# Interface mutations in a minibinder against a Terrabacteria group transposase

Target sequence, from the transposase: MLNDADASGFKKVYLAMGFTDLRRGIDGLATIVRFQFKLDPYDKNTLFLFCGRRCDRIKALLWEGDGFLLMYKRLDNGAFRWPRSADEAMAITDDQYRMLMQGLEIVARHPISELKETPRIM

Starting minibinder, 93 residues: DESLSLTVERDRRGNVRKTFEAAIEGLEVTVIQYFRRGRLTSTLVALRFRPNITLDEIEVAPEYQPLLWDEENPEMILELLRELLRRIRRLQQ

Predicted complex (target, then binder):
């Protein structure tokens, strides 16, 4: 079950980069996992997270070994800071899961500090 | 066999979590409402299908979603879930 503070009960957590049409059901989301992300939706205790375009709601898909658990979470105030990229899945850590569920950004932008090797004029 | 339960958890900071749980045959539904200072902040709906009863849709139908969000009356939420289950059973026949 989705938890605001703890992802330790899952083997892996994948985040679908970008936005997903959340009208998709179990079969539709499993198809995205299998054919778009090239991952196994039947990998037991692996959680797949999908975010809608408004960023105020997510769906999560989990195969428990004998059936799917499908979770839908809606924020009544606020939005998830969802990473945006080409249609990919990103494995996230327990810390990133916690930050995401608190509405925090989990992927660093390219800060100016990555330019430390560029100035040669000195 | 059918079951319904409501659990309310409160902390000292004014956070409240209301958990509604219902089970009807192979369908288990959990609705969790999170409140901060009396205000609803988020809702989680979890559907578990056993023995792998498949639903093509995973959302509560849009016409029922306001009742789920609005409720301090768990009996209304249970009746909504019973109607959803009846609809699901018709589609699977």

The site centres on a target β-strand running from Phe68 to Leu75, whose hydrophobic residues give way to the basic pair Lys73 and Arg74. Around it lie the target's N-terminal segment (Met1 to Asp4), an acidic loop (Glu64 and Asp66), the start of a helix (Gly25 to Asp27) and the strand residues Arg57 and Lys59. All structures and effects on binding are computed, not measured.

Mutations always refer to the binder. Each mutant is compared with the parent, the best design up to that point, and is carried forward only where stated. The first parent is the starting design, which cannot be placed reliably on the target.

## The binder's sheet and the central target strand

I32F+T43Y is predicted to bind more weakly than the parent. It puts aromatic rings in place of β-branched residues in the binder's third and fourth strands. Neither design has a dependable pose, so contacts cannot explain the difference.

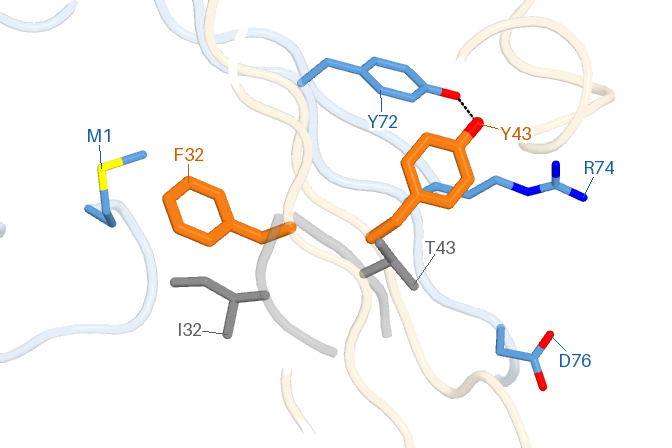
I32F+T43Y near target Met1, Tyr72, Arg74 and Asp76, with old side chains in gray, new ones in orange and target residues in blue. The close-ups each come from a single predicted structure, whose polar contacts are dashed; a bond that most other predictions lack is treated as absent in the text.

Our model suggests that L44E enhances recognition of the target, and this mutant becomes the parent. A defined pose appears, with the binder's fourth strand paired against the central target strand. Binder Glu44 lies against target Met1, Leu2 and Asn3, hydrogen-bonds to the Asn3 backbone and forms a salt bridge with target Lys73. These polar interactions, unavailable to leucine, probably help fix the binder's position.

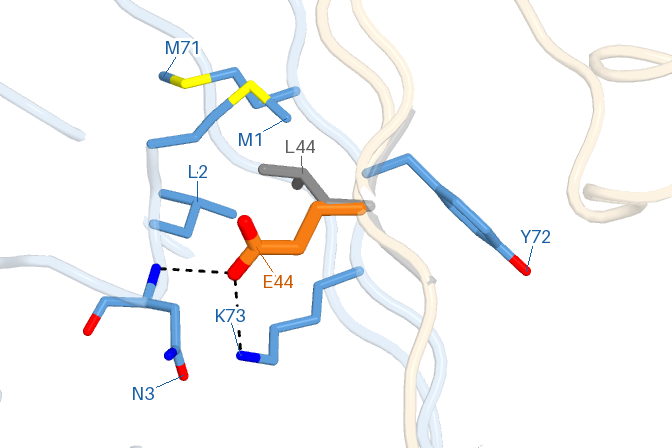
L44E beside target Met1, Leu2, Asn3 and Lys73.

With T43F+E44M, predicted binding weakens and the pose becomes uncertain. In the parent, binder Thr43 shares a backbone hydrogen bond with target Arg74. Methionine cannot replace the salt bridge of binder Glu44, a plausible cause, although the bulky ring next door may also contribute.

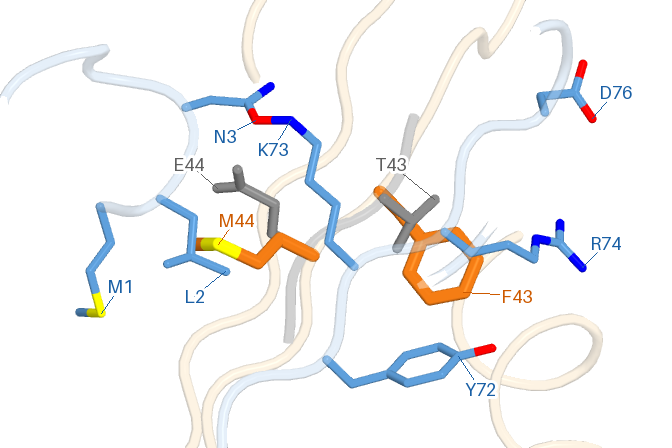
T43F+E44M with target Met1 to Asn3 and Tyr72 to Arg74.

E44V on the binder brings computed binding down relative to the parent, and leaves no reliable pose. Valine suits a β-strand, but it is short and nonpolar. The likely cost is the loss of glutamate's links to target Lys73 and the Asn3 backbone.

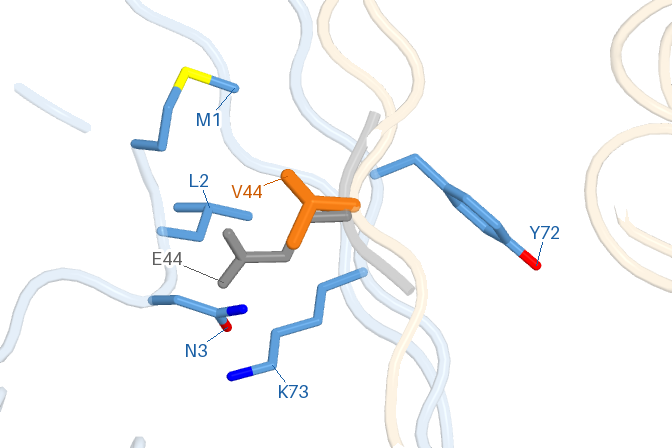
E44V near target Met1, Leu2, Asn3 and Lys73.

The R48W+D70Y mutant is modelled as a far worse binder than the parent, with no settled placement. Binder Arg48 originally pairs with target Glu64 and rests on Leu69, whereas binder Asp70 only grazes target Arg23. Losing the salt bridge is a reasonable explanation, but the effects of the two new rings cannot be separated.

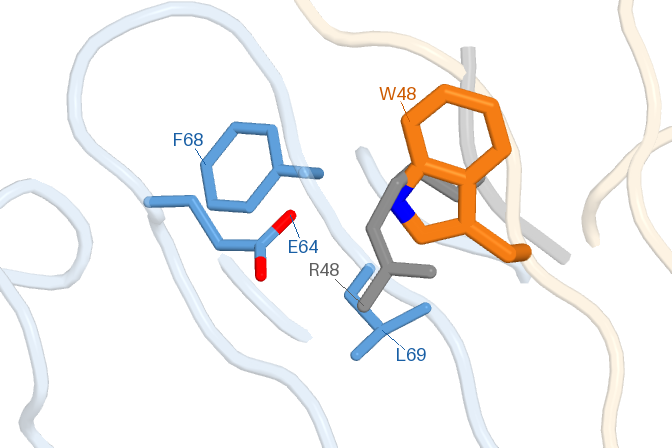
R48W, with the mutant laid onto the parent's pose, near target Glu64, Phe68 and Leu69.

As a variant of the parent, L47K+P74L is expected to be a weaker binder, and its pose is unresolved. In the parent, binder Leu47 pairs with the backbone of target Leu70, and binder Pro74 leans on target Arg74. Either a charge beside this hydrophobic stretch or a change in the binder's second helix could be responsible.

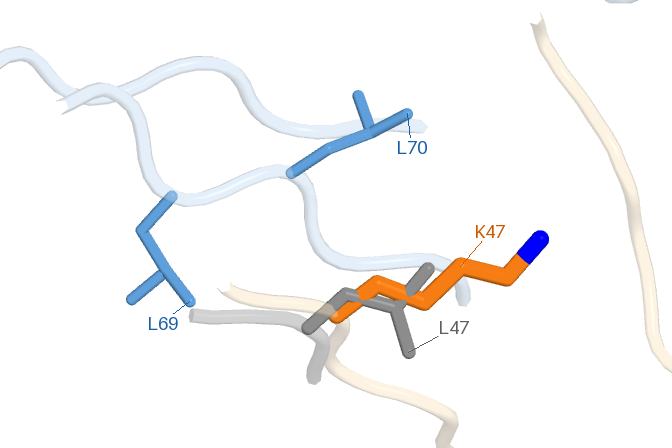
L47K opposite target Leu69 and Leu70.

E44I+E71L is equivalent to the parent in predicted binding, so the parent stays. The pose shifts: binder Ile44 keeps nonpolar contact with target Leu2, Asn3 and Lys73, while the salt bridge from binder Arg17 to target Asp4 disappears. Binder Leu71 settles against target Tyr72, which the glutamate only brushes. That packing may offset the lost polar interactions, and a charge at position 44 is evidently not essential in every setting.

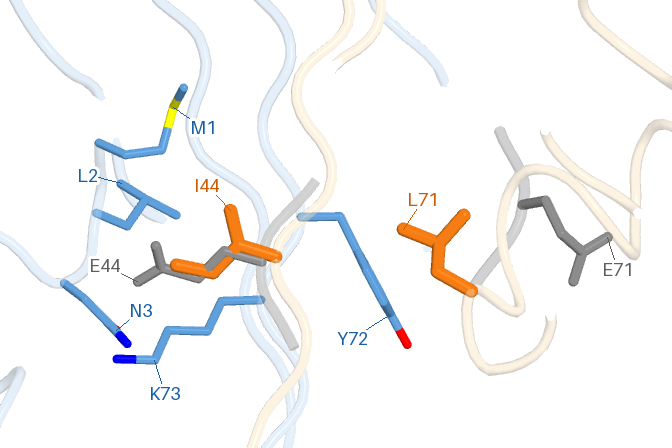
E44I+E71L with target Leu2, Asn3, Tyr72 and Lys73.

Our model suggests that Y34H+R48L hinders recognition of the target, and it gives no dependable pose. The mutations shrink binder Tyr34, which touches target Asn3, and remove the charge with which binder Arg48 meets target Glu64. As with R48W+D70Y, this fits a role for the salt bridge without isolating it.

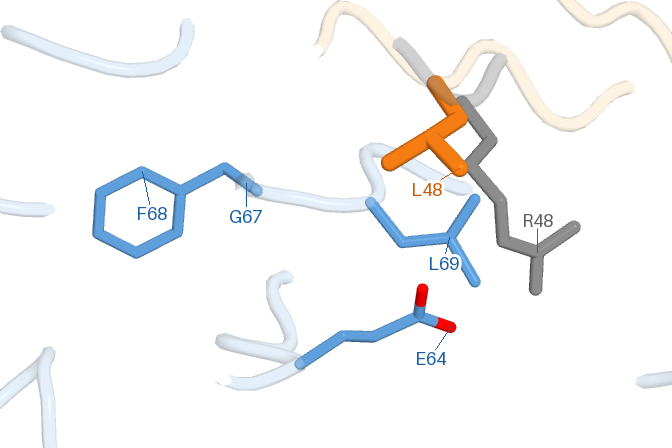
R48L near target Glu64, Gly67, Phe68 and Leu69.

## The binder's first helix and the adjoining strand

With P62E, predicted binding improves greatly, and the mutation joins L44E in the parent. Binder Pro62 has no consistent target contact, whereas Glu62 reaches target Gly25 and hydrogen-bonds to the backbone of Ile26. Exposed amides at the start of a helix are good partners for a carboxylate, and removing proline may also relax the binder's own helix. In the adjusted pose, binder Glu44 gains a hydrogen bond to the target Leu2 backbone, and binder Leu47 and Phe49 meet target Tyr72 and Phe68, respectively.

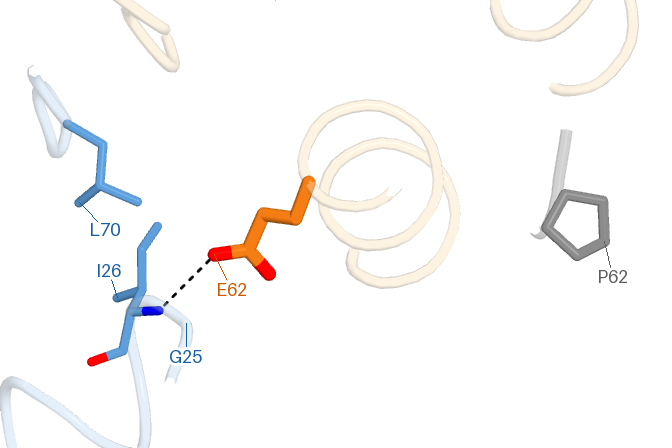
P62E, with the earlier binder laid onto the mutant's pose, near target Gly25, Ile26 and Leu70.

E44L+V45A on the binder sends computed binding sharply down from the parent's level. Binder Leu44 still touches target Met1, Leu2 and Lys73, but without glutamate's hydrogen bonds or salt bridge. Binder Ala45 retains valine's contacts with target Tyr72, which suggests position 44 as the likelier cause. Elsewhere, binder Arg17 parts from target Asp4, and binder Trp69 loses packing against target Lys73 and Arg74.

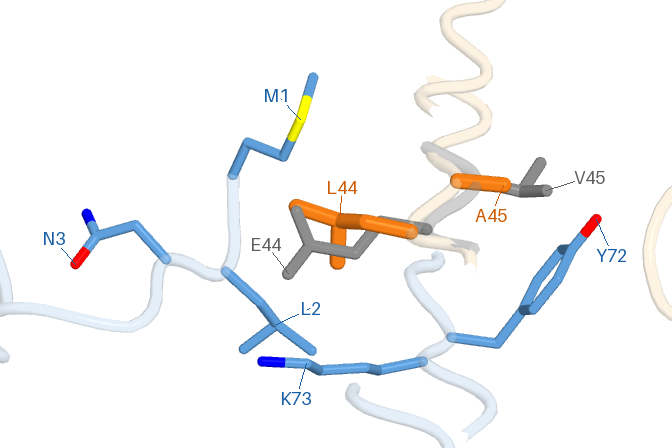
E44L+V45A beside target Met1 to Asn3, Tyr72 and Lys73.

The E62W mutant is predicted to be a far worse binder than the parent. Tryptophan lies against target Gly25 and Leu70 but gives up the hydrogen bond to the Ile26 backbone, and binder Phe49 no longer packs against target Phe68. Added nonpolar surface seems a poor substitute for a well-placed acceptor here.

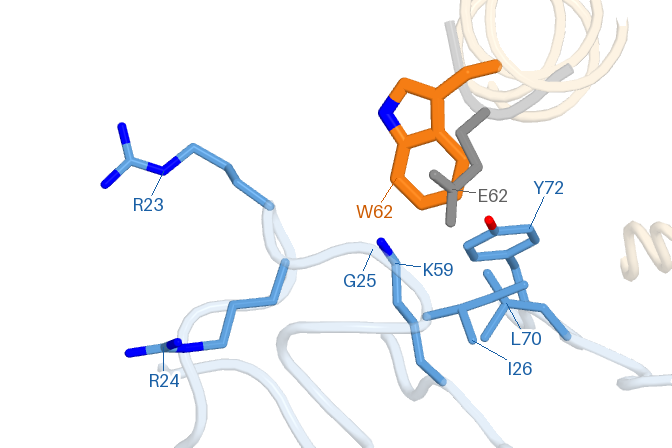
E62W among target Gly25, Ile26, Lys59, Leu70 and Tyr72.

As a variant of the parent, W69I is a much weaker binder in the model. Binder Trp69 spans target Arg57, Tyr72, Lys73 and Arg74, and its backbone hydrogen-bonds to Arg74. Isoleucine keeps only the packing with Tyr72 and Arg74. Binder Val45 and Leu47 also lose packing against target Tyr72, as does binder Phe49 against target Ile26. New contacts from binder Thr30 to target Met1 and binder Ile58 to target Ile26 apparently do not compensate in this parent.

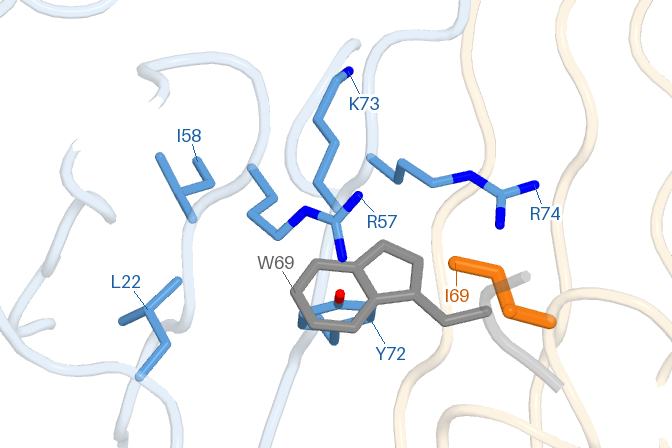
W69I near target Arg57, Tyr72, Lys73 and Arg74.

Against the parent, E62R is far weaker in predicted binding. Arginine finds no lasting target contact, binder Phe49 loses its packing with target Phe68, and binder Asp70 loses a salt bridge to target Arg74. Like tryptophan, arginine has a side chain that donates hydrogen bonds, so both results suggest that the backbone at target Ile26 calls for an acceptor.

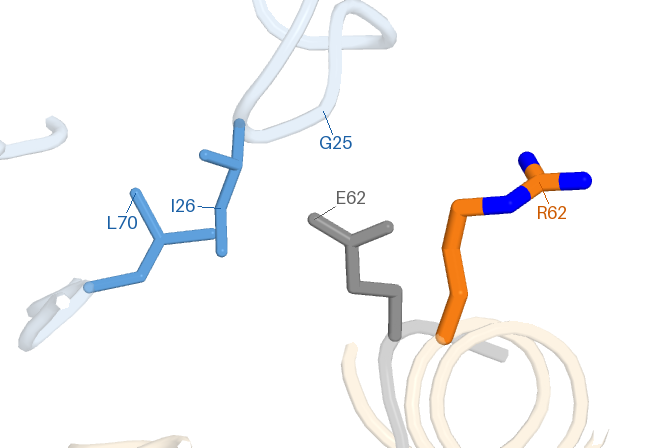
E62R near target Gly25, Ile26 and Leu70.

## Side chains along the strand pair

Our model suggests that R48K+Q65L hinders recognition of the target. Binder Lys48 keeps the contacts with target Glu64 and Leu69, adds a salt bridge to Asp66 and touches Gly67. Binder Leu65, like the glutamine it replaces, rests on target Tyr72. These local contacts do not explain the decline, which may instead reflect packing lost by binder Leu47, Phe49 and Trp69.

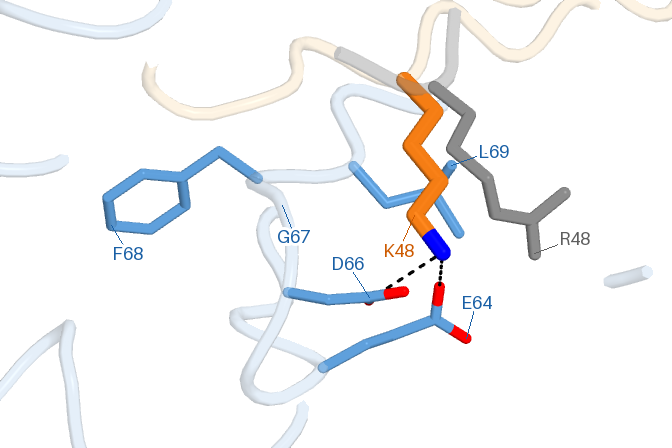
R48K with target Glu64, Asp66, Gly67 and Leu69.

With F49Y, modelled binding weakens markedly. Both rings sit against target Ile26 and Phe68, and the backbone hydrogen bond to Phe68 persists, so the contacts offer no explanation. The added hydroxyl may be awkward to accommodate in this hydrophobic patch as this particular parent sits on it.

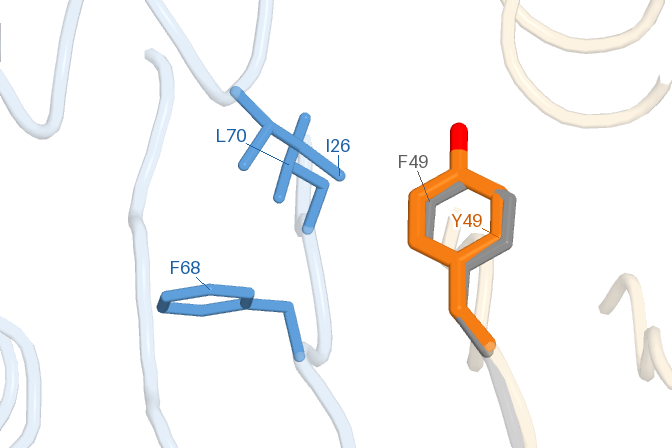
F49Y beside target Ile26, Phe68 and Leu70.

I32H+F49L on the binder lowers expected binding relative to the parent. Binder His32 preserves the contact with target Met1. Binder Leu49 maintains strand pairing but loses the ring's packing against target Ile26 and Phe68, and binder Glu44 loses its hydrogen bond to target Leu2. Leucine is plausibly too small for the patch, though neither mutation is tested alone.

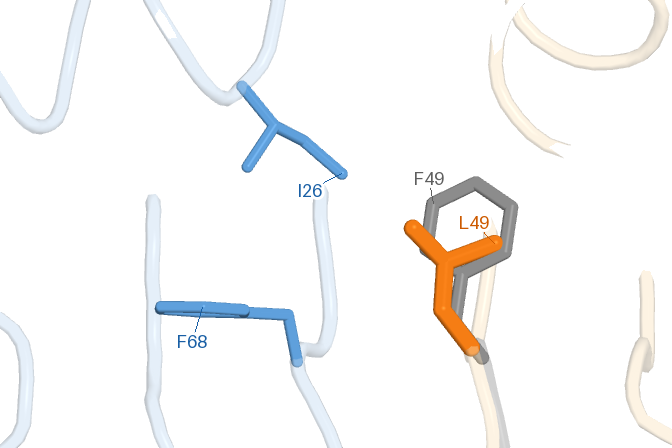
F49L near target Ile26 and Phe68.

The E44Y mutant is computed to be a worse binder than the parent. Tyrosine covers the same target residues as glutamate and hydrogen-bonds to target Asn3, but lacks the salt bridge to Lys73 and the bond to the Leu2 backbone. Binder Arg17 also separates from target Asp4. Filling the space appears insufficient by itself to replace the carboxylate.

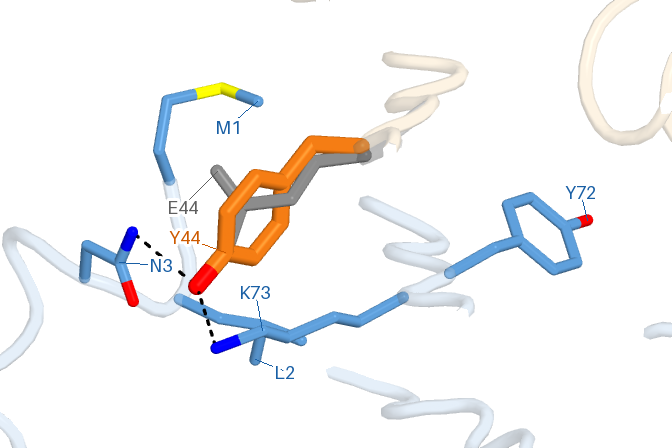
E44Y among target Met1, Leu2, Asn3 and Lys73.

## The surface around target Ile26 and Tyr72

As a variant of the parent, L55R+W69I is predicted to be a stronger binder, and both mutations are carried forward. Binder Leu55 has no regular target contact, and Arg55 only just reaches target Asp27. Binder Ile69 lacks tryptophan's contact with target Arg57, but here retains Tyr72, Lys73 and Arg74, including the hydrogen bond. Binder Gln65 gains packing and a hydrogen bond to the backbone at target Leu70, and binder Thr30 meets target Met1, while binder Leu40, Val45 and Leu47 lose some packing.

Because W69I alone is strongly unfavorable in the same parent, the reversal traces to L55R. Its glancing contact hardly explains so much; longer-range attraction to target Asp27 or a subtle reseating of the binder helix may contribute.

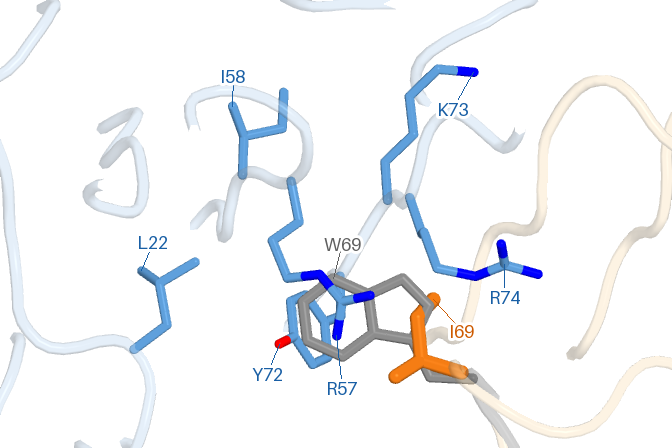
W69I, from L55R+W69I, near target Arg57, Tyr72, Lys73 and Arg74.

V45A+F49Y is about equivalent to the parent in predicted binding and is not retained. Binder Ala45 keeps the backbone bond to target Tyr72, binder Tyr49 keeps the contacts with target Ile26 and Phe68, and binder Ala46 gains a contact with target Met71. The large penalty of F49Y alone is absent. Either the smaller residue at position 45 or the parent's altered helix could make the hydroxyl tolerable.

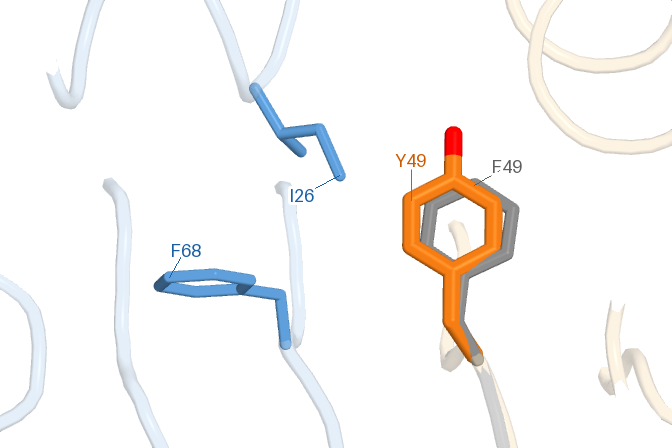
F49Y, from V45A+F49Y, beside target Ile26 and Phe68.

## The interface as a whole

The best design of the series carries L44E+L55R+P62E+W69I. It has a confidently modelled interface and is predicted to bind far better than the starting design.

Its sequence is: DESLSLTVERDRRGNVRKTFEAAIEGLEVTVIQYFRRGRLTSTEVALRFRPNITRDEIEVAEEYQPLLIDEENPEMILELLRELLRRIRRLQQ

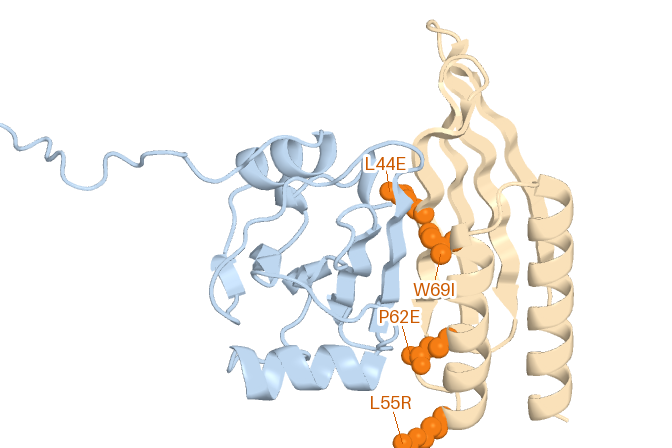
The final complex, with the target in pale blue, the binder in pale orange and side chains that differ from the start as orange spheres.

The predictions favor a binder that extends the target's sheet, with binder residues 41, 43, 45, 47 and 49 pairing through their backbones with target Asp76, Arg74, Tyr72, Leu70 and Phe68. The clearest side-chain preferences are for glutamate at binder position 44, between target Lys73 and the N-terminal backbone, and at position 62, against the backbone of target Ile26. Phenylalanine is the most dependable choice at binder position 49, against target Ile26 and Phe68. Binder Arg48 opposite target Glu64 and binder Gln65 beside target Leu70 also appear useful, though the evidence comes only from double mutants. At binder position 69, the predictions favor a hydrophobic residue over target Tyr72 to Arg74: tryptophan, or isoleucine when binder Arg55 accompanies it.

They disfavor tryptophan, arginine or proline at binder position 62, an uncharged residue at 44 without compensation elsewhere, and, less certainly, loss of the positive charge at 48. F49Y and W69I are both costly alone yet acceptable in combination, so each is best judged together with the rest of the binder.